Side-chain substitutions in a nanobody against an anti-sigma factor antagonist

The starting design is a 124-residue nanobody that lies across a largely helical face of its target, an anti-sigma factor antagonist from Alphaproteobacteria. Every structure and binding effect described here is predicted by computation, and none is measured. Residues are numbered sequentially along each chain, without an antibody numbering scheme.

Target: MSGTISVERSDKETVINIKGRFNFEMHSQFRTAYQEDTSKGQKGRKFVIDLSGTEYIDSSALGMLLLLREEAGTNESDIEIINAKPEIRKILETANFQRLFKIS

Starting design: QVQLQESGGGLVQAGGSLRLSCATSTHLSNIHMVAWFRQAPGKEREFVAVLLIDHGFTDYANSVKNRFTISRDNAKNTVYLQMNSLKPEDTAVYYCAALVQLGASVTRLGFLNWGQGTQVTVSS

The binder's CDR1 meets target S59, S60, G63 and L67, while CDR2 covers target F24, H27 and L67. CDR3 reaches target L66, A95 and L100. The framework also takes part: binder F37, F47 and W114 lie around target E70 and E71, and binder R45 forms a salt bridge with E70. Each variant is built on, and compared with, the best design so far, called the working design.

The first variant is L52W/F57Y/S105G. In CDR2, L52 rests on target F24 and F57 on target H27, while S105 in CDR3 has no lasting contact. The variant is predicted to bind more tightly and becomes the working design. W52 spans target F24, G63, M64 and L67, Y57 touches both F24 and H27, and G105 stays clear. The larger indole probably fills hydrophobic space that leucine leaves open, although the substitutions are not tested separately here.

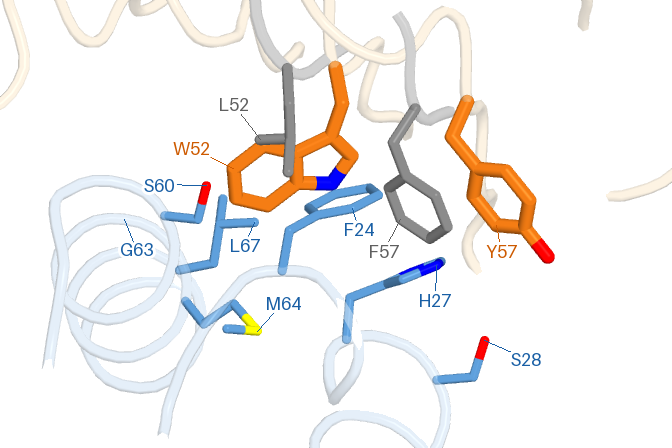
L52W and F57Y near target F24, H27, G63, M64 and L67, with old side chains in gray, new ones in orange and target residues in blue. Here and below, any dashes link polar atoms that lie close in one sampled model; the text counts only contacts that most of the models share.

D59E/L99I alters a CDR2 aspartate that forms a salt bridge with target R31, and a CDR3 leucine that grazes target S59, G63 and L66. Predicted binding is reduced. E59 keeps the bridge and hydrogen-bonds to target H27, and I99 settles against L66, but binder V50 loses target L67 and W52 loses G63. The local gains may come at the expense of the neighboring hydrophobic fit.

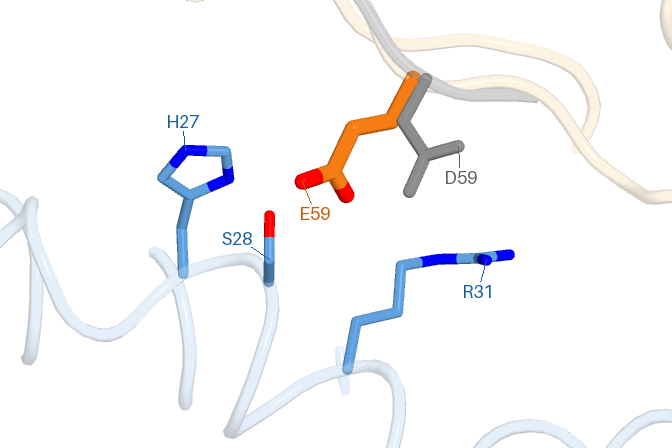
D59E beside target H27, S28 and R31.

A35S/H55N/D59E combines the same glutamate with changes at A35, in marginal contact with target L67, and H55, which lies against target F24. This variant ranks worse. All three new residues keep their predecessors' partners, so the contacts offer no clear explanation. Both variants containing D59E fall behind, which casts suspicion on the longer acid without isolating it.

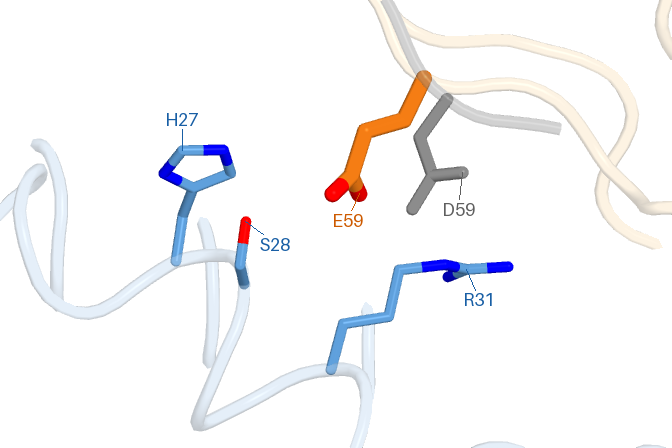
D59E, from A35S/H55N/D59E, with target H27, S28 and R31.

F111V shrinks a CDR3 residue that only brushes target L100. Predicted binding is essentially unchanged, and the working design stays. V111 makes no persistent contact, suggesting that the ring contributes little at this stage.

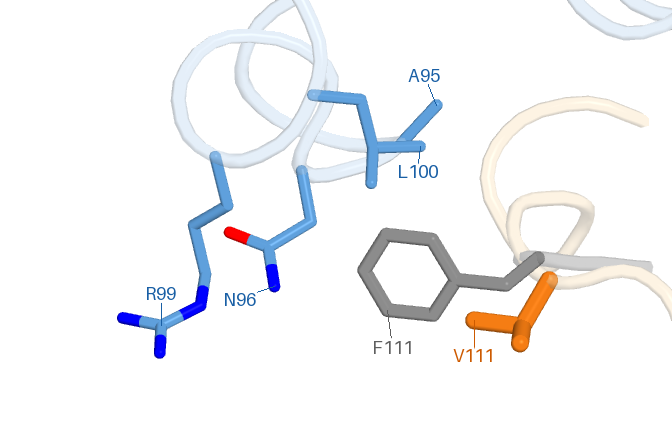
F111V near target A95, N96, R99 and L100.

In H55A/L109R, the original residues lean on target F24 and L62, respectively. The variant ranks far worse. It has no reliably modelled pose, so new contacts cannot be assigned. Removing a ring from F24 and bringing a charge toward the nonpolar L62 are both plausible causes.

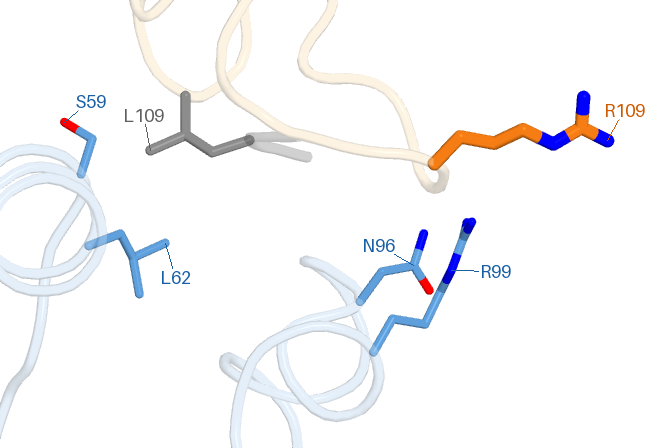
L109R, with the variant laid onto the earlier design's pose, near target S59, L62, N96 and R99.

V106T/T107E changes CDR3 where V106 touches target I91 and T107 skims target T94 and A95. The modelled interface is about as good as before, and the pair is not kept. Neither new residue holds a contact, so this stretch appears peripheral and tolerant of polar side chains.

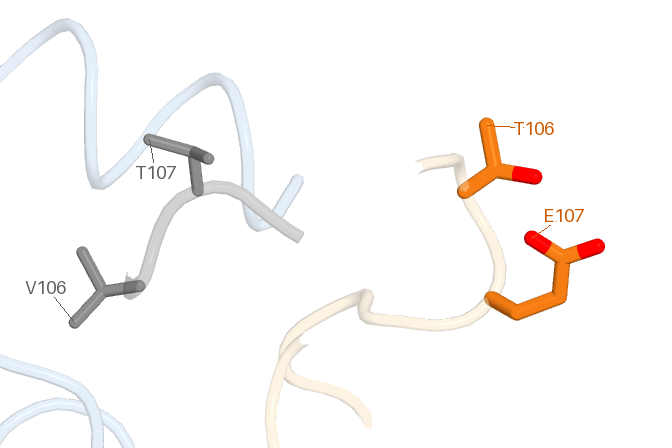
V106T and T107E, with the old binder laid onto the new pose and no target residue close enough to draw.

Y57R/F111W replaces the tyrosine on target F24 and H27 and the phenylalanine at the edge of target L100. Predicted binding is again about level, leaving the working design in place. R57 retains both partners and hydrogen-bonds to target S28, while W111 finds no steady partner. Binder D59 trades its salt bridge with R31 for a hydrogen bond to H27. Arginine's long chain and flat end can apparently stand in for the ring, though gains and losses may simply cancel.

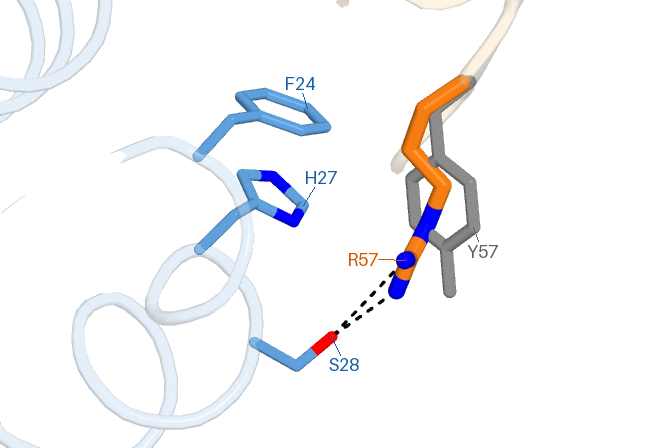
Y57R with target F24, H27 and S28.

V106A/R108T/L109I covers CDR3 residues that contact target I91, T94 (faintly) and L62, in that order. The ranking hardly moves, and these substitutions are dropped. A106 leaves the target, T108 stays marginal, and I109 lightly touches target A95 and N96. The original contacts with I91 and L62 therefore seem dispensable.

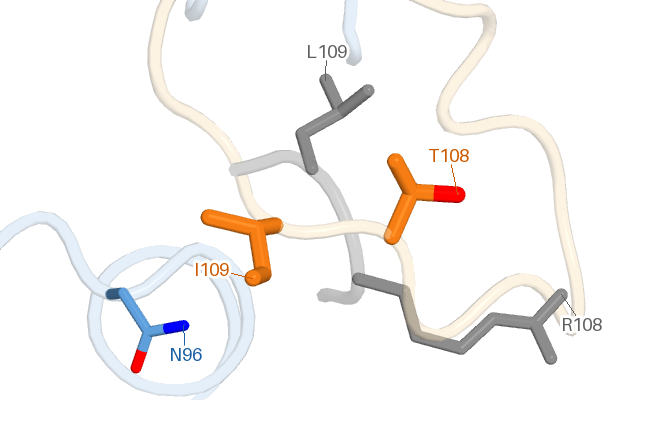
L109I and R108T near target N96, with the old binder laid onto the new pose.

H32R/H55D exchanges the CDR1 histidine that sits on target S59 and S60, hydrogen-bonding to S59, and the CDR2 histidine on target F24. There is no clear change in predicted binding, and the variant is set aside. Its pose is different, however: R32 has no stable contact and D55 hydrogen-bonds to target N96. The tie thus says little about whether these residues suit the original pose.

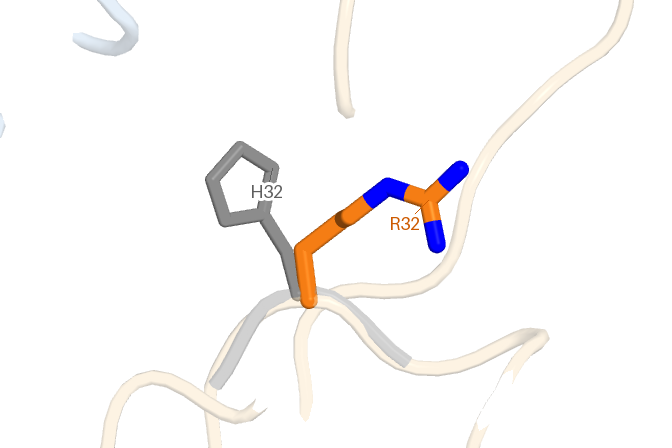
H32R, with the old binder laid onto the new pose and no target residue within drawing range.

H32E/A104F revisits the histidine on target S59 and S60 and enlarges a CDR3 alanine with no regular contact. The modelled interface improves, and both substitutions enter the working design. E32 lies against both serines and hydrogen-bonds to S60, a pairing that suits a carboxylate and a hydroxyl. F104 stays off the target, but binder L102 gains target L62 and M33 regains G63. The benefit could come from the new hydrogen bond, a reshaped CDR3 or both.

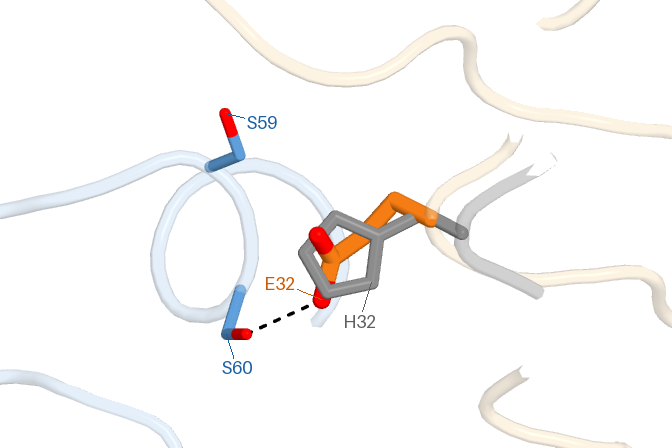
H32E beside target S59 and S60.

W52F acts alone on the tryptophan that now covers target F24, S60, G63 and M64. The variant is predicted to bind more weakly. F52 keeps F24 and S60 but no longer reaches G63 or M64. Glycine leaves a hollow on a helix surface, and the larger ring system probably fills it better.

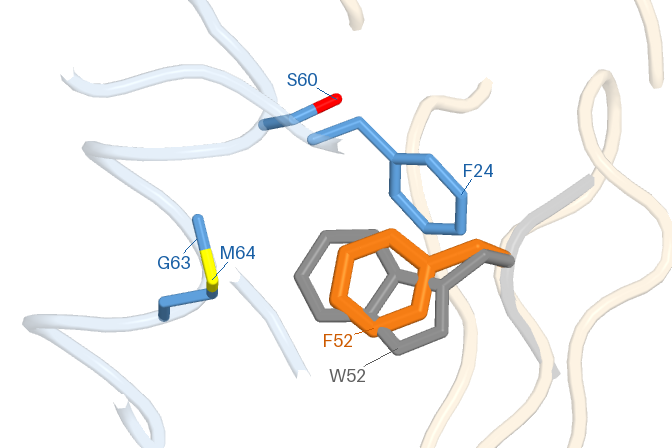
W52F with target F24, S60, G63 and M64.

V50M/F111H alters a CDR2 valine just within reach of target L67 and the phenylalanine that now rests on target R99 and L100. Predicted binding falls. M50 makes firmer contact with L67, but H111 only grazes target L66, and binder M33 loses G63. Crowding by methionine or a polar ring in nonpolar surroundings could be responsible, although the earlier tolerance at position 111 argues for caution.

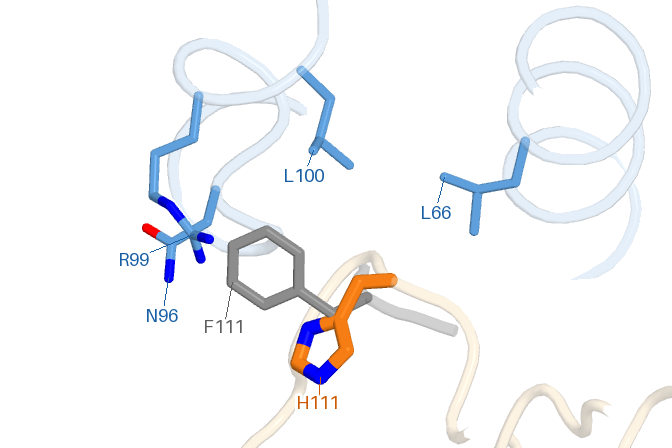
F111H near target L66, N96, R99 and L100.

M33S/L102H/G110M involves CDR1 and CDR3. M33 touches target G63, L102 lies along target D58, S59 and L62 with a backbone hydrogen bond to S59, and G110 hovers near target L66, A95, F97 and L100. The modelled interface deteriorates sharply. S33 and H102 lose steady contact, M110 makes only glancing ones, and binder F111 leaves L100. Replacing hydrophobic residues with polar ones is a likely cause, but the bulk of M110 may also interfere.

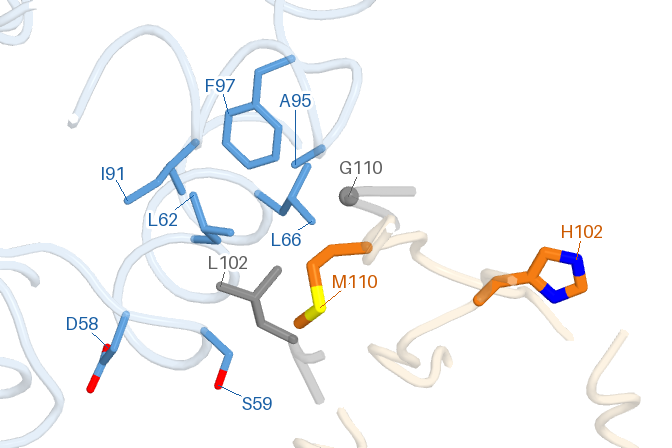
G110M and L102H among target D58, S59, L62, L66, A95 and F97.

M33F/L109V changes the methionine on target G63 and a leucine now loosely placed by target T94, A95 and N96. Predicted binding is improved, and this becomes the working design. F33 covers both G63 and L67, and V109 sits against A95, although binder E32 and W52 ease away from the target serines. A rigid ring on the helix and a compact residue beside A95 may each fit more closely; their effects cannot be separated.

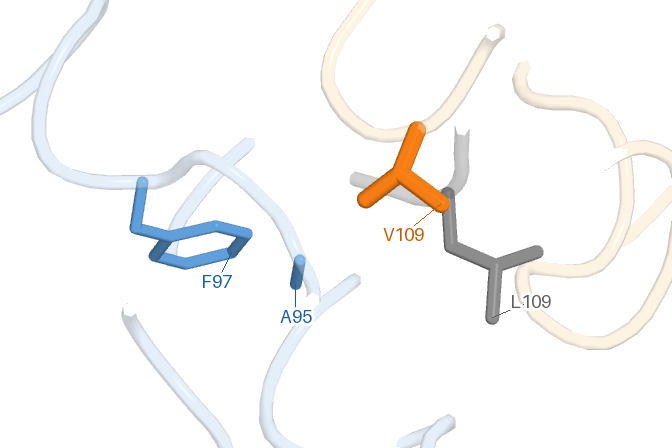
L109V near target A95 and F97.

W52I/Y57S replaces the CDR2 aromatics that together cover target F24, H27, G63 and M64. Predicted binding is greatly reduced. No dependable pose emerges, consistent with these large side chains anchoring the binder and with the earlier cost of shrinking W52 alone.

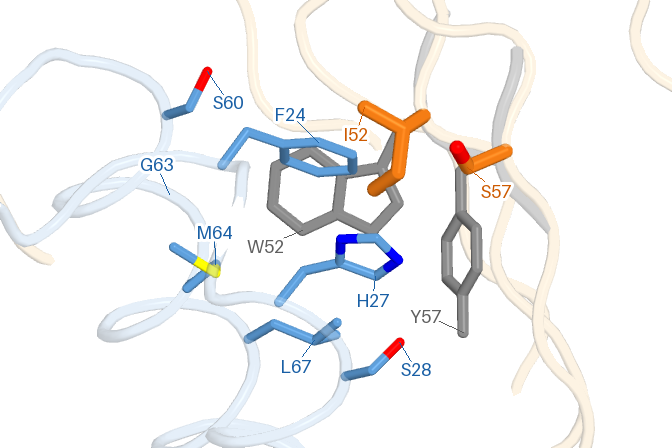
W52I and Y57S, with the variant laid onto the earlier design's pose, near target F24, H27, G63, M64 and L67.

G110P changes only the CDR3 glycine that lightly contacts target L66 and L100. The variant is predicted to bind more tightly and is kept. P110 nestles against target L66, F97 and L100. Binder V109 shifts from A95 to target R99 and L100, and the backbone of binder R108 hydrogen-bonds to target N96. Proline probably supplies a compact nonpolar surface while stiffening the loop, a combination that methionine lacks.

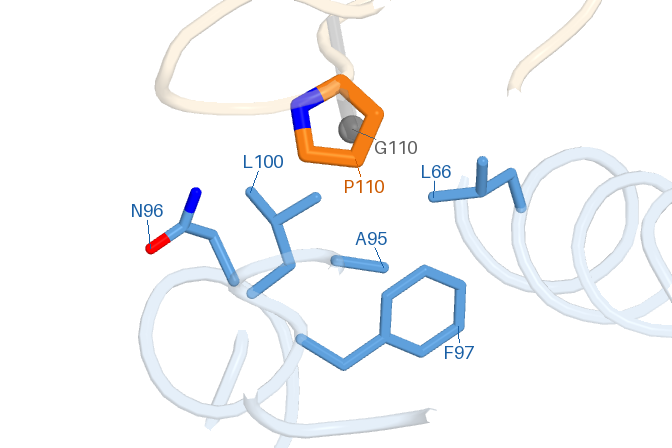
G110P with target L66, A95, N96, F97 and L100.

This design, carrying H32E/M33F/L52W/F57Y/A104F/S105G/L109V/G110P, is the best overall. It ranks far better than the starting design, and its interface is predicted with confidence.

Final design: QVQLQESGGGLVQAGGSLRLSCATSTHLSNIEFVAWFRQAPGKEREFVAVLWIDHGYTDYANSVKNRFTISRDNAKNTVYLQMNSLKPEDTAVYYCAALVQLGFGVTRVPFLNWGQGTQVTVSS

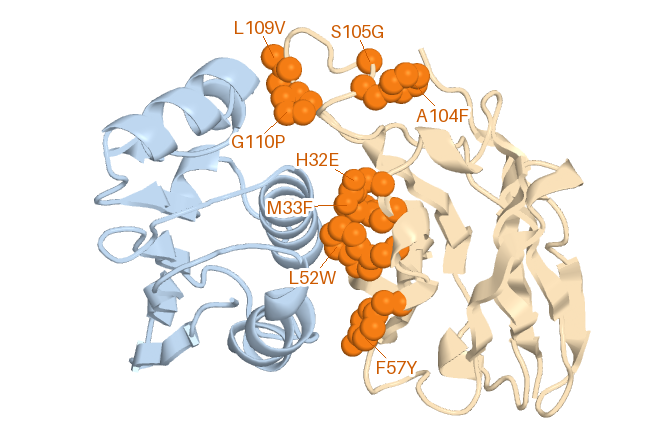
The final complex, with the target in pale blue, the binder in pale orange and side chains that differ from the start as orange spheres.

For this target, the predictions favor broad hydrophobic cover of F24, G63, M64 and L67, and a close fit against L66, F97 and L100. The best-supported binder choices are tryptophan at 52 and proline at 110, each tested by a single substitution. With less certainty, they favor phenylalanine at 33, a large side chain such as tyrosine at 57, leucine at 102 and a small hydrophobic residue at 109. Around this core, the final design pairs binder E32 and H55 with target S60, and binder D59 with target R31. Framework R45 and E44 form salt bridges with target E70 and K43, though neither is varied. Binder positions 106 to 108 appear permissive, as does 111 before CDR3 is remodelled.

The predictions disfavor shrinking binder position 52, especially together with 57. Polar residues at 33 and 102, arginine at 109, alanine or asparagine at 55, glutamate at 59 and methionine at 50 or 110 also appear best avoided, though each is seen only alongside other substitutions.